# A nanobody against an ATP-dependent zinc protease

The target was an ATP-dependent zinc protease from Chitinophagales, or possibly one domain of it, and the binder was a 120-residue nanobody.

Target sequence: MKKDFRHIIGRTDKVDFPELDLYNIEAKIDSGAYTSSIHCENVMAFYSQNDHYVSFTIYDKEMPITKEGKVFASKQVKNSFGQIEYRYSINTVINLFGENYIIELALTNRSSMKFPVLLGRKLLRDHFIVDVTRQNLSYREKIKKQVNAEKPYKPGTKKDRLQ

Starting nanobody: QVQLQESGGGLVQPGGSLRLSCAASGSVLSIWTAGWYRQAPGKQREQVATINVDGRTKYADSVKGRFTISRDNAKNTVYLQMNSLKPEDTAVYYCNALAQVSPNRAEESWGQGTQVTVSS

Predicted structure:
Amino acid sequence: MKKDFRHIIGRTDKVDFPELDLYNIEAKIDSGAYTSSIHCENVMAFYSQNDHYVSFTIYDKEMPITKEGKVFASKQVKNSFGQIEYRYSINTVINLFGENYIIELALTNRSSMKFPVLLGRKLLRDHFIVDVTRQNLSYREKIKKQVNAEKPYKPGTKKDRLQ
Amino acid sequence: QVQLQESGGGLVQPGGSLRLSCAASGSVLSIWTAGWYRQAPGKQREQVATINVDGRTKYADSVKGRFTISRDNAKNTVYLQMNSLKPEDTAVYYCNALAQVSPNRAEESWGQGTQVTVSS
Repeated sequence: MKKDFRHIIGRTDKVDFPELDLYNIEAKIDSGAYTSSIHCENVMAFYSQNDHYVSFTIYDKEMPITKEGKVFASKQVKNSFGQIEYRYSINTVINLFGENYIIELALTNRSSMKFPVLLGRKLLRDHFIVDVTRQNLSYREKIKKQVNAEKPYKPGTKKDRLQ
Repeated sequence: QVQLQESGGGLVQPGGSLRLSCAASGSVLSIWTAGWYRQAPGKQREQVATINVDGRTKYADSVKGRFTISRDNAKNTVYLQMNSLKPEDTAVYYCNALAQVSPNRAEESWGQGTQVTVSS
């Protein structure tokens, strides 16, 4: 049985979603939420060739970018006016500390744009210990590693993903 | 761990075709984004083609219309069909893939490379 190794993660970070082509996105650790979320607008579900997809618009430095993904989960919710609404999620990949995790992202409209991404307990459990006194620990490690890896590319070398 | 094994390289005349295969083995549940890269002697490695988990593709301008990337998820295999080959396509071709190795983790891996030589 392998020993679990957990990273220390701060209260906030800048994170990468390589499958979405999103890099250095502001994220807040939200241990009060189970499922992670990303701020987006214009969430519209549709079917294409018998698969269930969702279209959504996210903001990268205030630039709207429309993405599509396969629906992972859909859930009925009741808003404060008693109306039924549907909430959708996707699965994608998040890179933290140079490691790739499968993450479920709920597609939500949030009032705060400072941290478009909230990272919940589904991701954090078994992988991270939260240190609320720290921030940007994964980002700082990424920048340090990229400076050290400026040698010419060879087979097996990770791609350079710095902005 | 994940191993990528490339095959299908070789010597071919200009105008010919080759099909490269990249099979993932080891503890692999699924393949996410995968791609083909190439490096000619004395040149930087360049992206040739990629395919995302949803099947969306991207191509370098130099190969559009001639090369086609595809995937077979049941076999955890990625292909590059190369048609209308030119001497300028001569390079070592590398497969890269992001492989899901457990319910919540993925690993990036590279193949060892396969030589493609286009010469009369």

The site centred on target strand residues N91 to V93 and E99 to I102, with E19, E68 to K70 and H127 nearby. The nanobody's CDR3 formed backbone hydrogen bonds with target N100 and I102, CDR1 met target E19, and CDR2 supplied salt bridges. Residues are numbered sequentially along each chain, not by an antibody scheme.

Nothing here was measured: the structures were predicted, and every statement about binding was inferred from them. Each mutant was made from, and compared with, the parent sequence, meaning the best design up to that point.

## CDR3 and the target's strands

The first mutant was L98V+E108D. Binder L98 rested against target V93 and N100, while E108 only grazed target N100. Predicted affinity decreased sharply. The model could not place the mutant reliably, so no new contacts could be read. Both changes shortened a side chain, and valine may have left a gap against the strands.

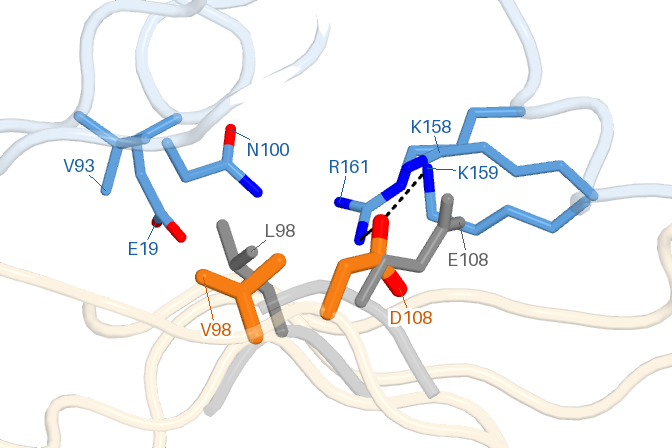
L98V+E108D near target V93 and N100, with old side chains in gray, new ones in orange and target residues in blue. Each close-up shows one of several predicted models, with close polar atoms joined by dashes; only those that persist from model to model count as bonds in the text.

T33Y+E108L again replaced the peripheral E108, along with T33, whose side chain and backbone both hydrogen-bonded to target E19. This was a far poorer predicted binder, with no dependable binding arrangement. A tyrosine ring may have been too large for the space beside that carboxylate.

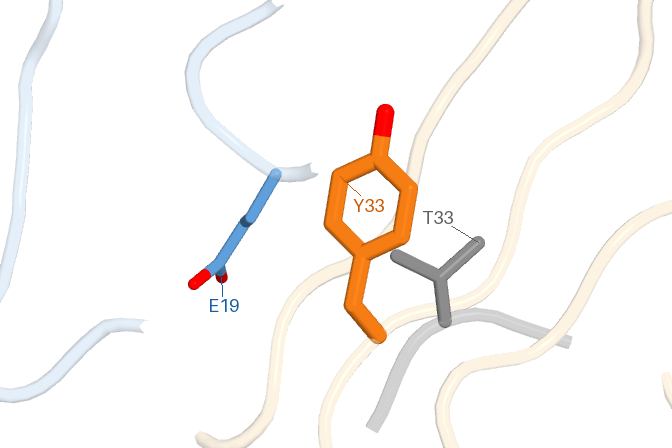
T33Y beside target E19.

T33L+L98Y+R105S changed those T33 and L98 contacts together with R105, which lay along target E99 and Y101, formed a salt bridge with E99 and hydrogen-bonded to the N100 backbone. By the model, the mutant was much less likely to bind. Its placement was uncertain. Serine lacks arginine's reach and leucine lacks threonine's hydroxyl, so several losses could have contributed.

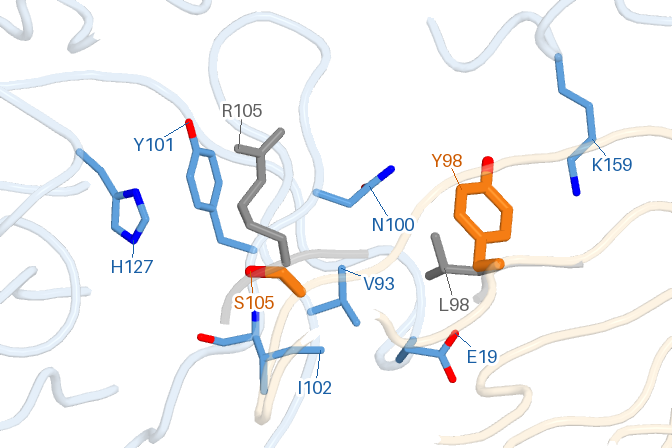
R105S and L98Y, laid onto the parent's pose, near target V93, N100 and Y101.

In K58E+N104K+E108P, binder K58 had formed a salt bridge with target D21, N104 had paired its backbone with target I102, and E108 had sat at the margin. A large decrease in predicted affinity followed, and no convincing complex emerged. Charge reversal beside D21, a lysine near target K122 and R125, and a proline constraining CDR3 were all plausible causes.

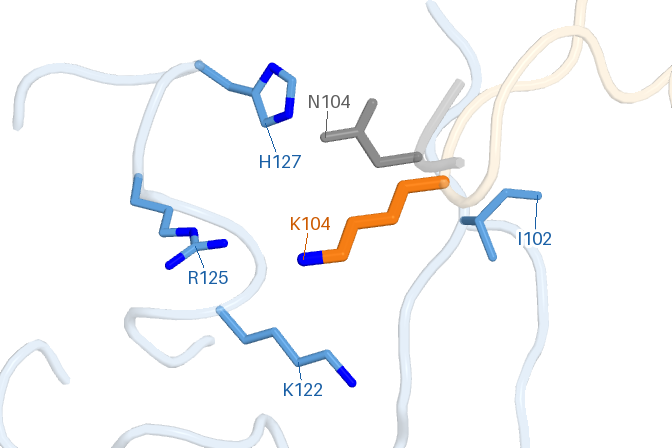
N104K, laid onto the parent's pose, with target I102, K122, R125 and H127.

R105Y+E108A replaced the arginine lying along target E99 and Y101 and trimmed the glutamate near target N100. The result was a much poorer predicted binder that the model could not position with confidence. Tyrosine offered bulk, but perhaps not the flexible reach that suited arginine to this surface.

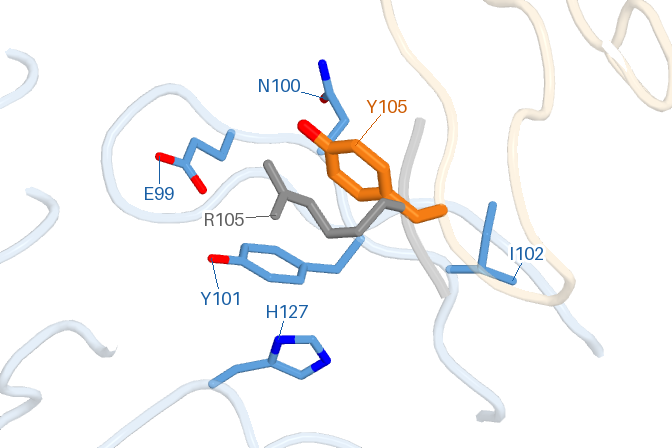
R105Y, laid onto the parent's pose, near target E99, N100 and Y101.

N52S+L98R+R105Y repeated that tyrosine, shortened N52, which brushed target E19, and replaced the leucine against target V93 and N100. Predicted affinity again decreased steeply, leaving no trustworthy structure. E108 was intact, so changing it was not necessary for such a loss. A charged arginine beside nonpolar target V93 may have been an added burden.

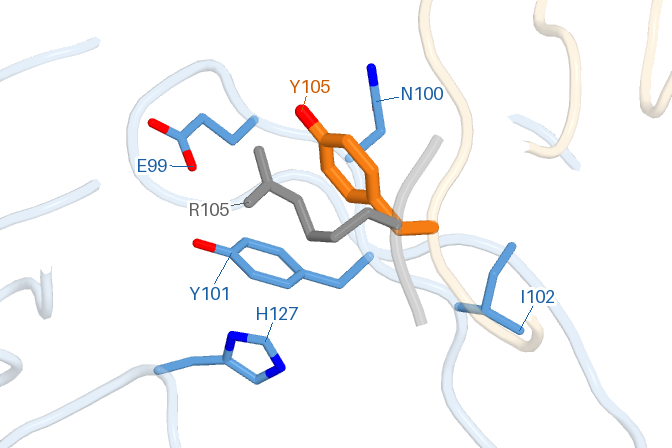
R105Y from this mutant, laid onto the parent's pose, with target E99 to I102 and H127.

## The flanks of the site, from E68 to H127

R56I+N104I replaced R56, the salt-bridge partner of target E68, and N104, whose backbone bonded to target I102. Predicted affinity was essentially unchanged, and the parent sequence was retained. I56 made no lasting contact, while I104 kept the backbone bond and leaned on target H127. Binder R105 lost its hydrogen bond to the target N100 backbone. Either the salt bridge mattered little or the new contact offset its loss.

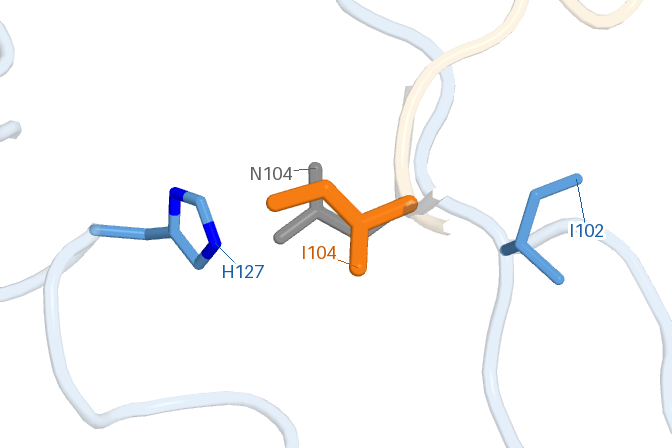
N104I with target I102 and H127.

T33N+R105K made conservative changes to the threonine bonded to target E19 and the arginine beside target E99 and Y101. The mutant was far less likely to bind, by the model, which found no reliable way to seat it. Keeping polarity and charge was therefore insufficient. Asparagine's extra bulk or the loss of arginine's flat guanidinium group may have been responsible.

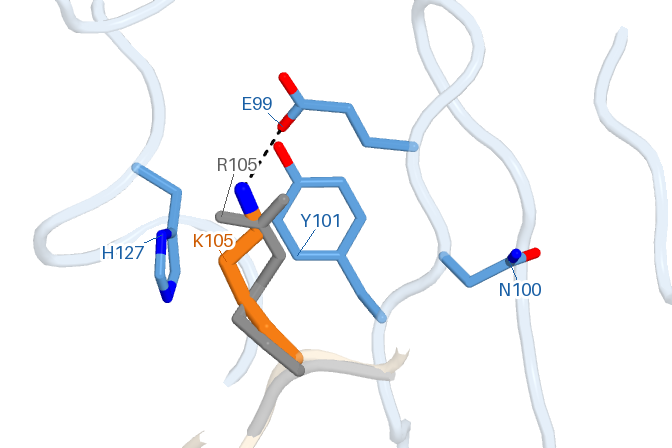
R105K near target E99, N100, Y101 and H127.

W32H+R56Y altered W32, which spread across target E19, N91, T92, V93 and I102, and removed the arginine paired with target E68. This was a poorer predicted binder. The nanobody shifted, and H32 hydrogen-bonded to target E19 and still touched V93 and I102, but no longer N91 or T92. Y56 found no steady partner. Binder D54 gained contact with target K70 and T33 pressed against E19, while L98 left target N100. Since losing R56 had been tolerated earlier, the smaller ring at position 32 was the likelier cause.

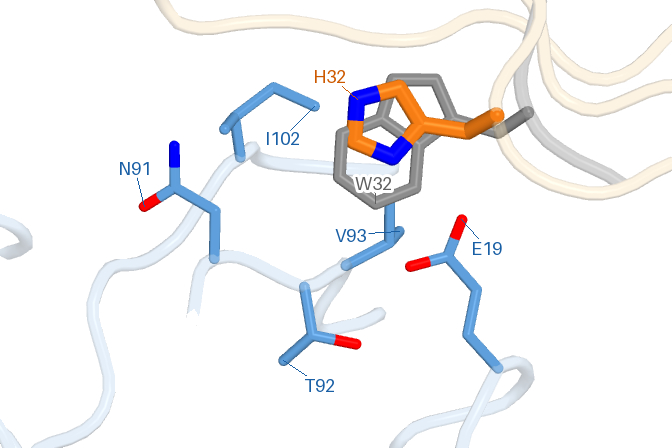
W32H with target E19, N91, T92, V93 and I102.

L98R+Q100R+R105I changed CDR3 residues that touched, respectively, target V93 and N100, target I102, and target E99 and Y101. Predicted affinity decreased greatly, and the complex could not be modelled with confidence. Placing charges beside the nonpolar V93 and I102 probably suited the surface badly, although R105 was also gone.

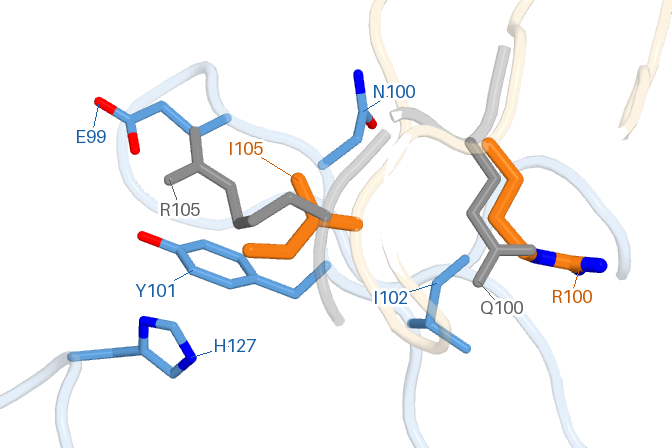
R105I and Q100R, laid onto the parent's pose, near target E99, Y101 and I102.

## Around binder positions 104 and 106

In D54E+A106L, binder D54 had lightly touched target E68, G69 and K70, and A106 had paired its backbone with target N100. Predicted affinity increased, and this mutant became the parent sequence. L106 kept the backbone bond and settled against target V93, N100 and I102, while the longer E54 reached target K70. As the nanobody shifted, W32 gained a hydrogen bond to target E19 and R56 met target Y53, but T33 lost its bonds to E19 and K58 its bridge to target D21. Leucine probably covered nonpolar surface that alanine could not reach, though E54 may also have helped.

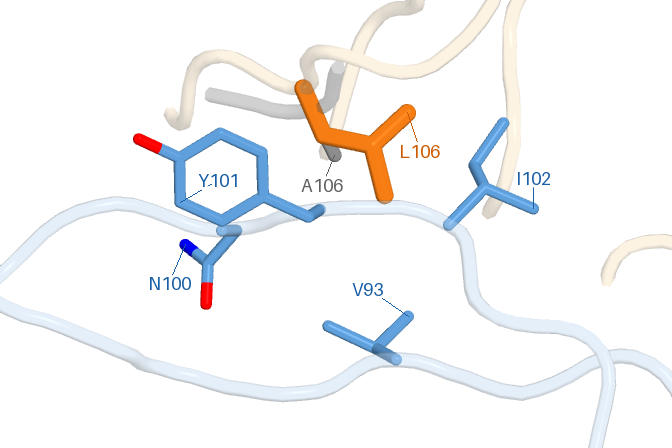
A106L with target V93, N100, Y101 and I102.

T33A+L106G trimmed T33, now only skimming target E19, and removed the leucine lying across target V93, N100 and I102. The mutant was a far poorer predicted binder and had no well-defined placement. Glycine probably both uncovered the nonpolar patch and loosened the backbone that paired with target N100, but a contribution from T33A could not be excluded.

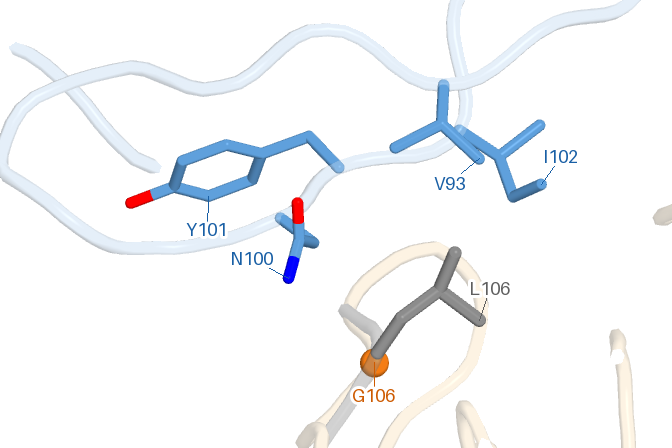
L106G with target V93, N100, Y101 and I102.

T50S+N104Q changed T50, which had no persistent target contact, and N104, which in this parent hydrogen-bonded to target H127 as well as the I102 backbone. By the model, the mutant was more likely to bind, and both changes were carried forward. Q104 stayed against H127, kept the backbone pairing and now hydrogen-bonded to the backbone of target K122 instead of to H127. S50 remained out of contact, and R56 left target Y53. Glutamine's extra reach was a plausible explanation, although an indirect effect of S50 was possible.

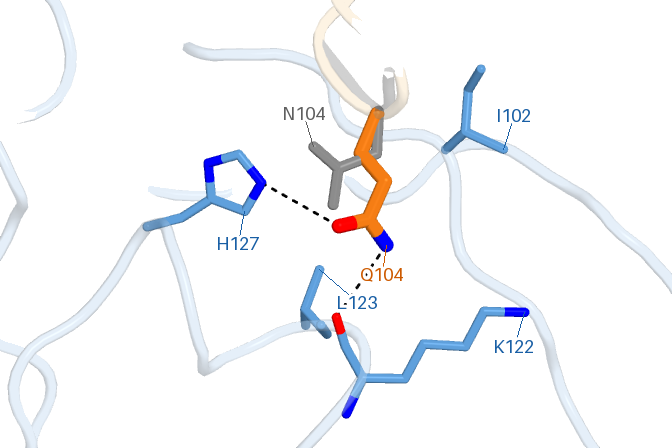
N104Q with target I102, K122, L123 and H127.

## Around binder position 53

T33S+V53H+A99V involved the faint contact of T33 with target E19 and two residues that made no regular target contact. It was a better predicted binder and became the parent sequence. H53 hydrogen-bonded to the backbone of target N91, while S33 and V99 had no steady contacts. Binder W32 regained target T92, and E54 met target G69 and bonded to the K70 backbone, although R105 lost its salt bridge with target E99. Histidine may have anchored CDR2, but its effect was not isolated.

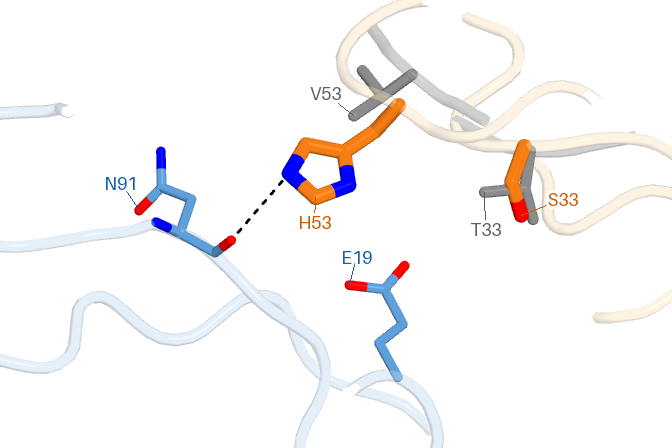
V53H and T33S with target N91 and E19.

W32H+H53R replaced the tryptophan that bonded to target E19 and covered T92, V93 and I102, together with the histidine bonded to target N91. A large decrease in predicted affinity resulted. H32 retained only target E19 and V93, R53 merely brushed target I102, and E54 lost target G69 and its bond to the K70 backbone. The salt bridge from R105 to target E99 returned, but apparently could not make up for these losses.

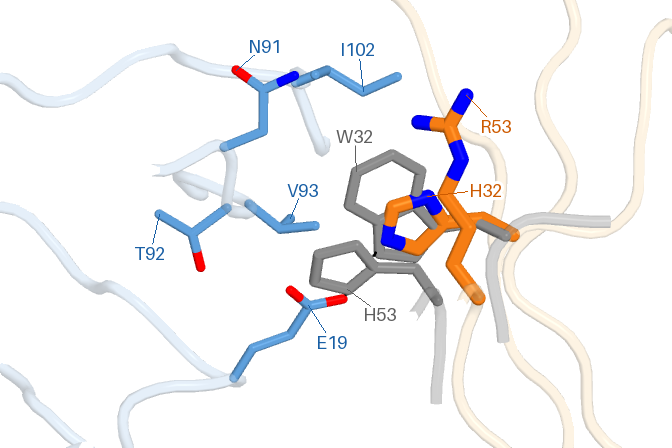
W32H+H53R with target E19, N91, T92, V93 and I102.

H53L+L98M replaced the same histidine and L98, by then only loosely touching target V93 and N100. The model made this mutant less likely to bind. M98 rested on target N100 and Q104 bonded to target H127, but L53 held no contact. Binder W32 lost target T92, and E54 again lost G69 and its bond to the K70 backbone. That recurring pattern suggested that H53 held its neighbours in place.

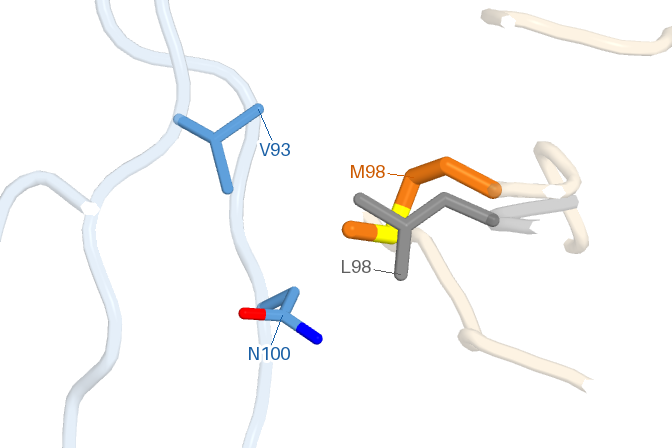
L98M with target V93 and N100.

## What this target wants from a binder

The best design carried T33S+T50S+V53H+D54E+A99V+N104Q+A106L. It was a far better predicted binder than the start, with a confidently modelled interface.

Final nanobody: QVQLQESGGGLVQPGGSLRLSCAASGSVLSIWSAGWYRQAPGKQREQVASINHEGRTKYADSVKGRFTISRDNAKNTVYLQMNSLKPEDTAVYYCNALVQVSPQRLEESWGQGTQVTVSS

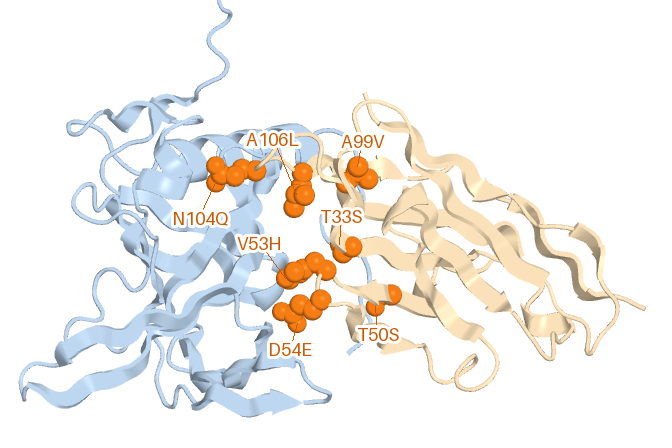
The final complex, with the target pale blue, the binder pale orange and side chains that differ from the start as orange spheres.

The predictions favored covering target V93 and I102 with a large aromatic at binder position 32 and a leucine at 106, while CDR3 kept its backbone bonds to target N100 and I102. They favored polar side chains with enough reach around that core: histidine at 53 for the target N91 backbone, glutamate at 54 beside target K70, and glutamine at 104 near target K122 and H127. Binder Y37, Q47, K58, N96 and W110 also met the target's tail between K159 and Q163, but the value of those contacts was untested.

The predictions also favored keeping R105 against target Y101, leucine at 98 and a small hydroxyl side chain at 33. Salt bridges to target D21, E68 and E99 each appeared expendable. Changes to avoid included histidine at 32, glycine at 106, arginine or leucine at 53, and arginine at 98 or 100. Because every mutant combined changes, these preferences remained inferences, firmest where different mutants agreed.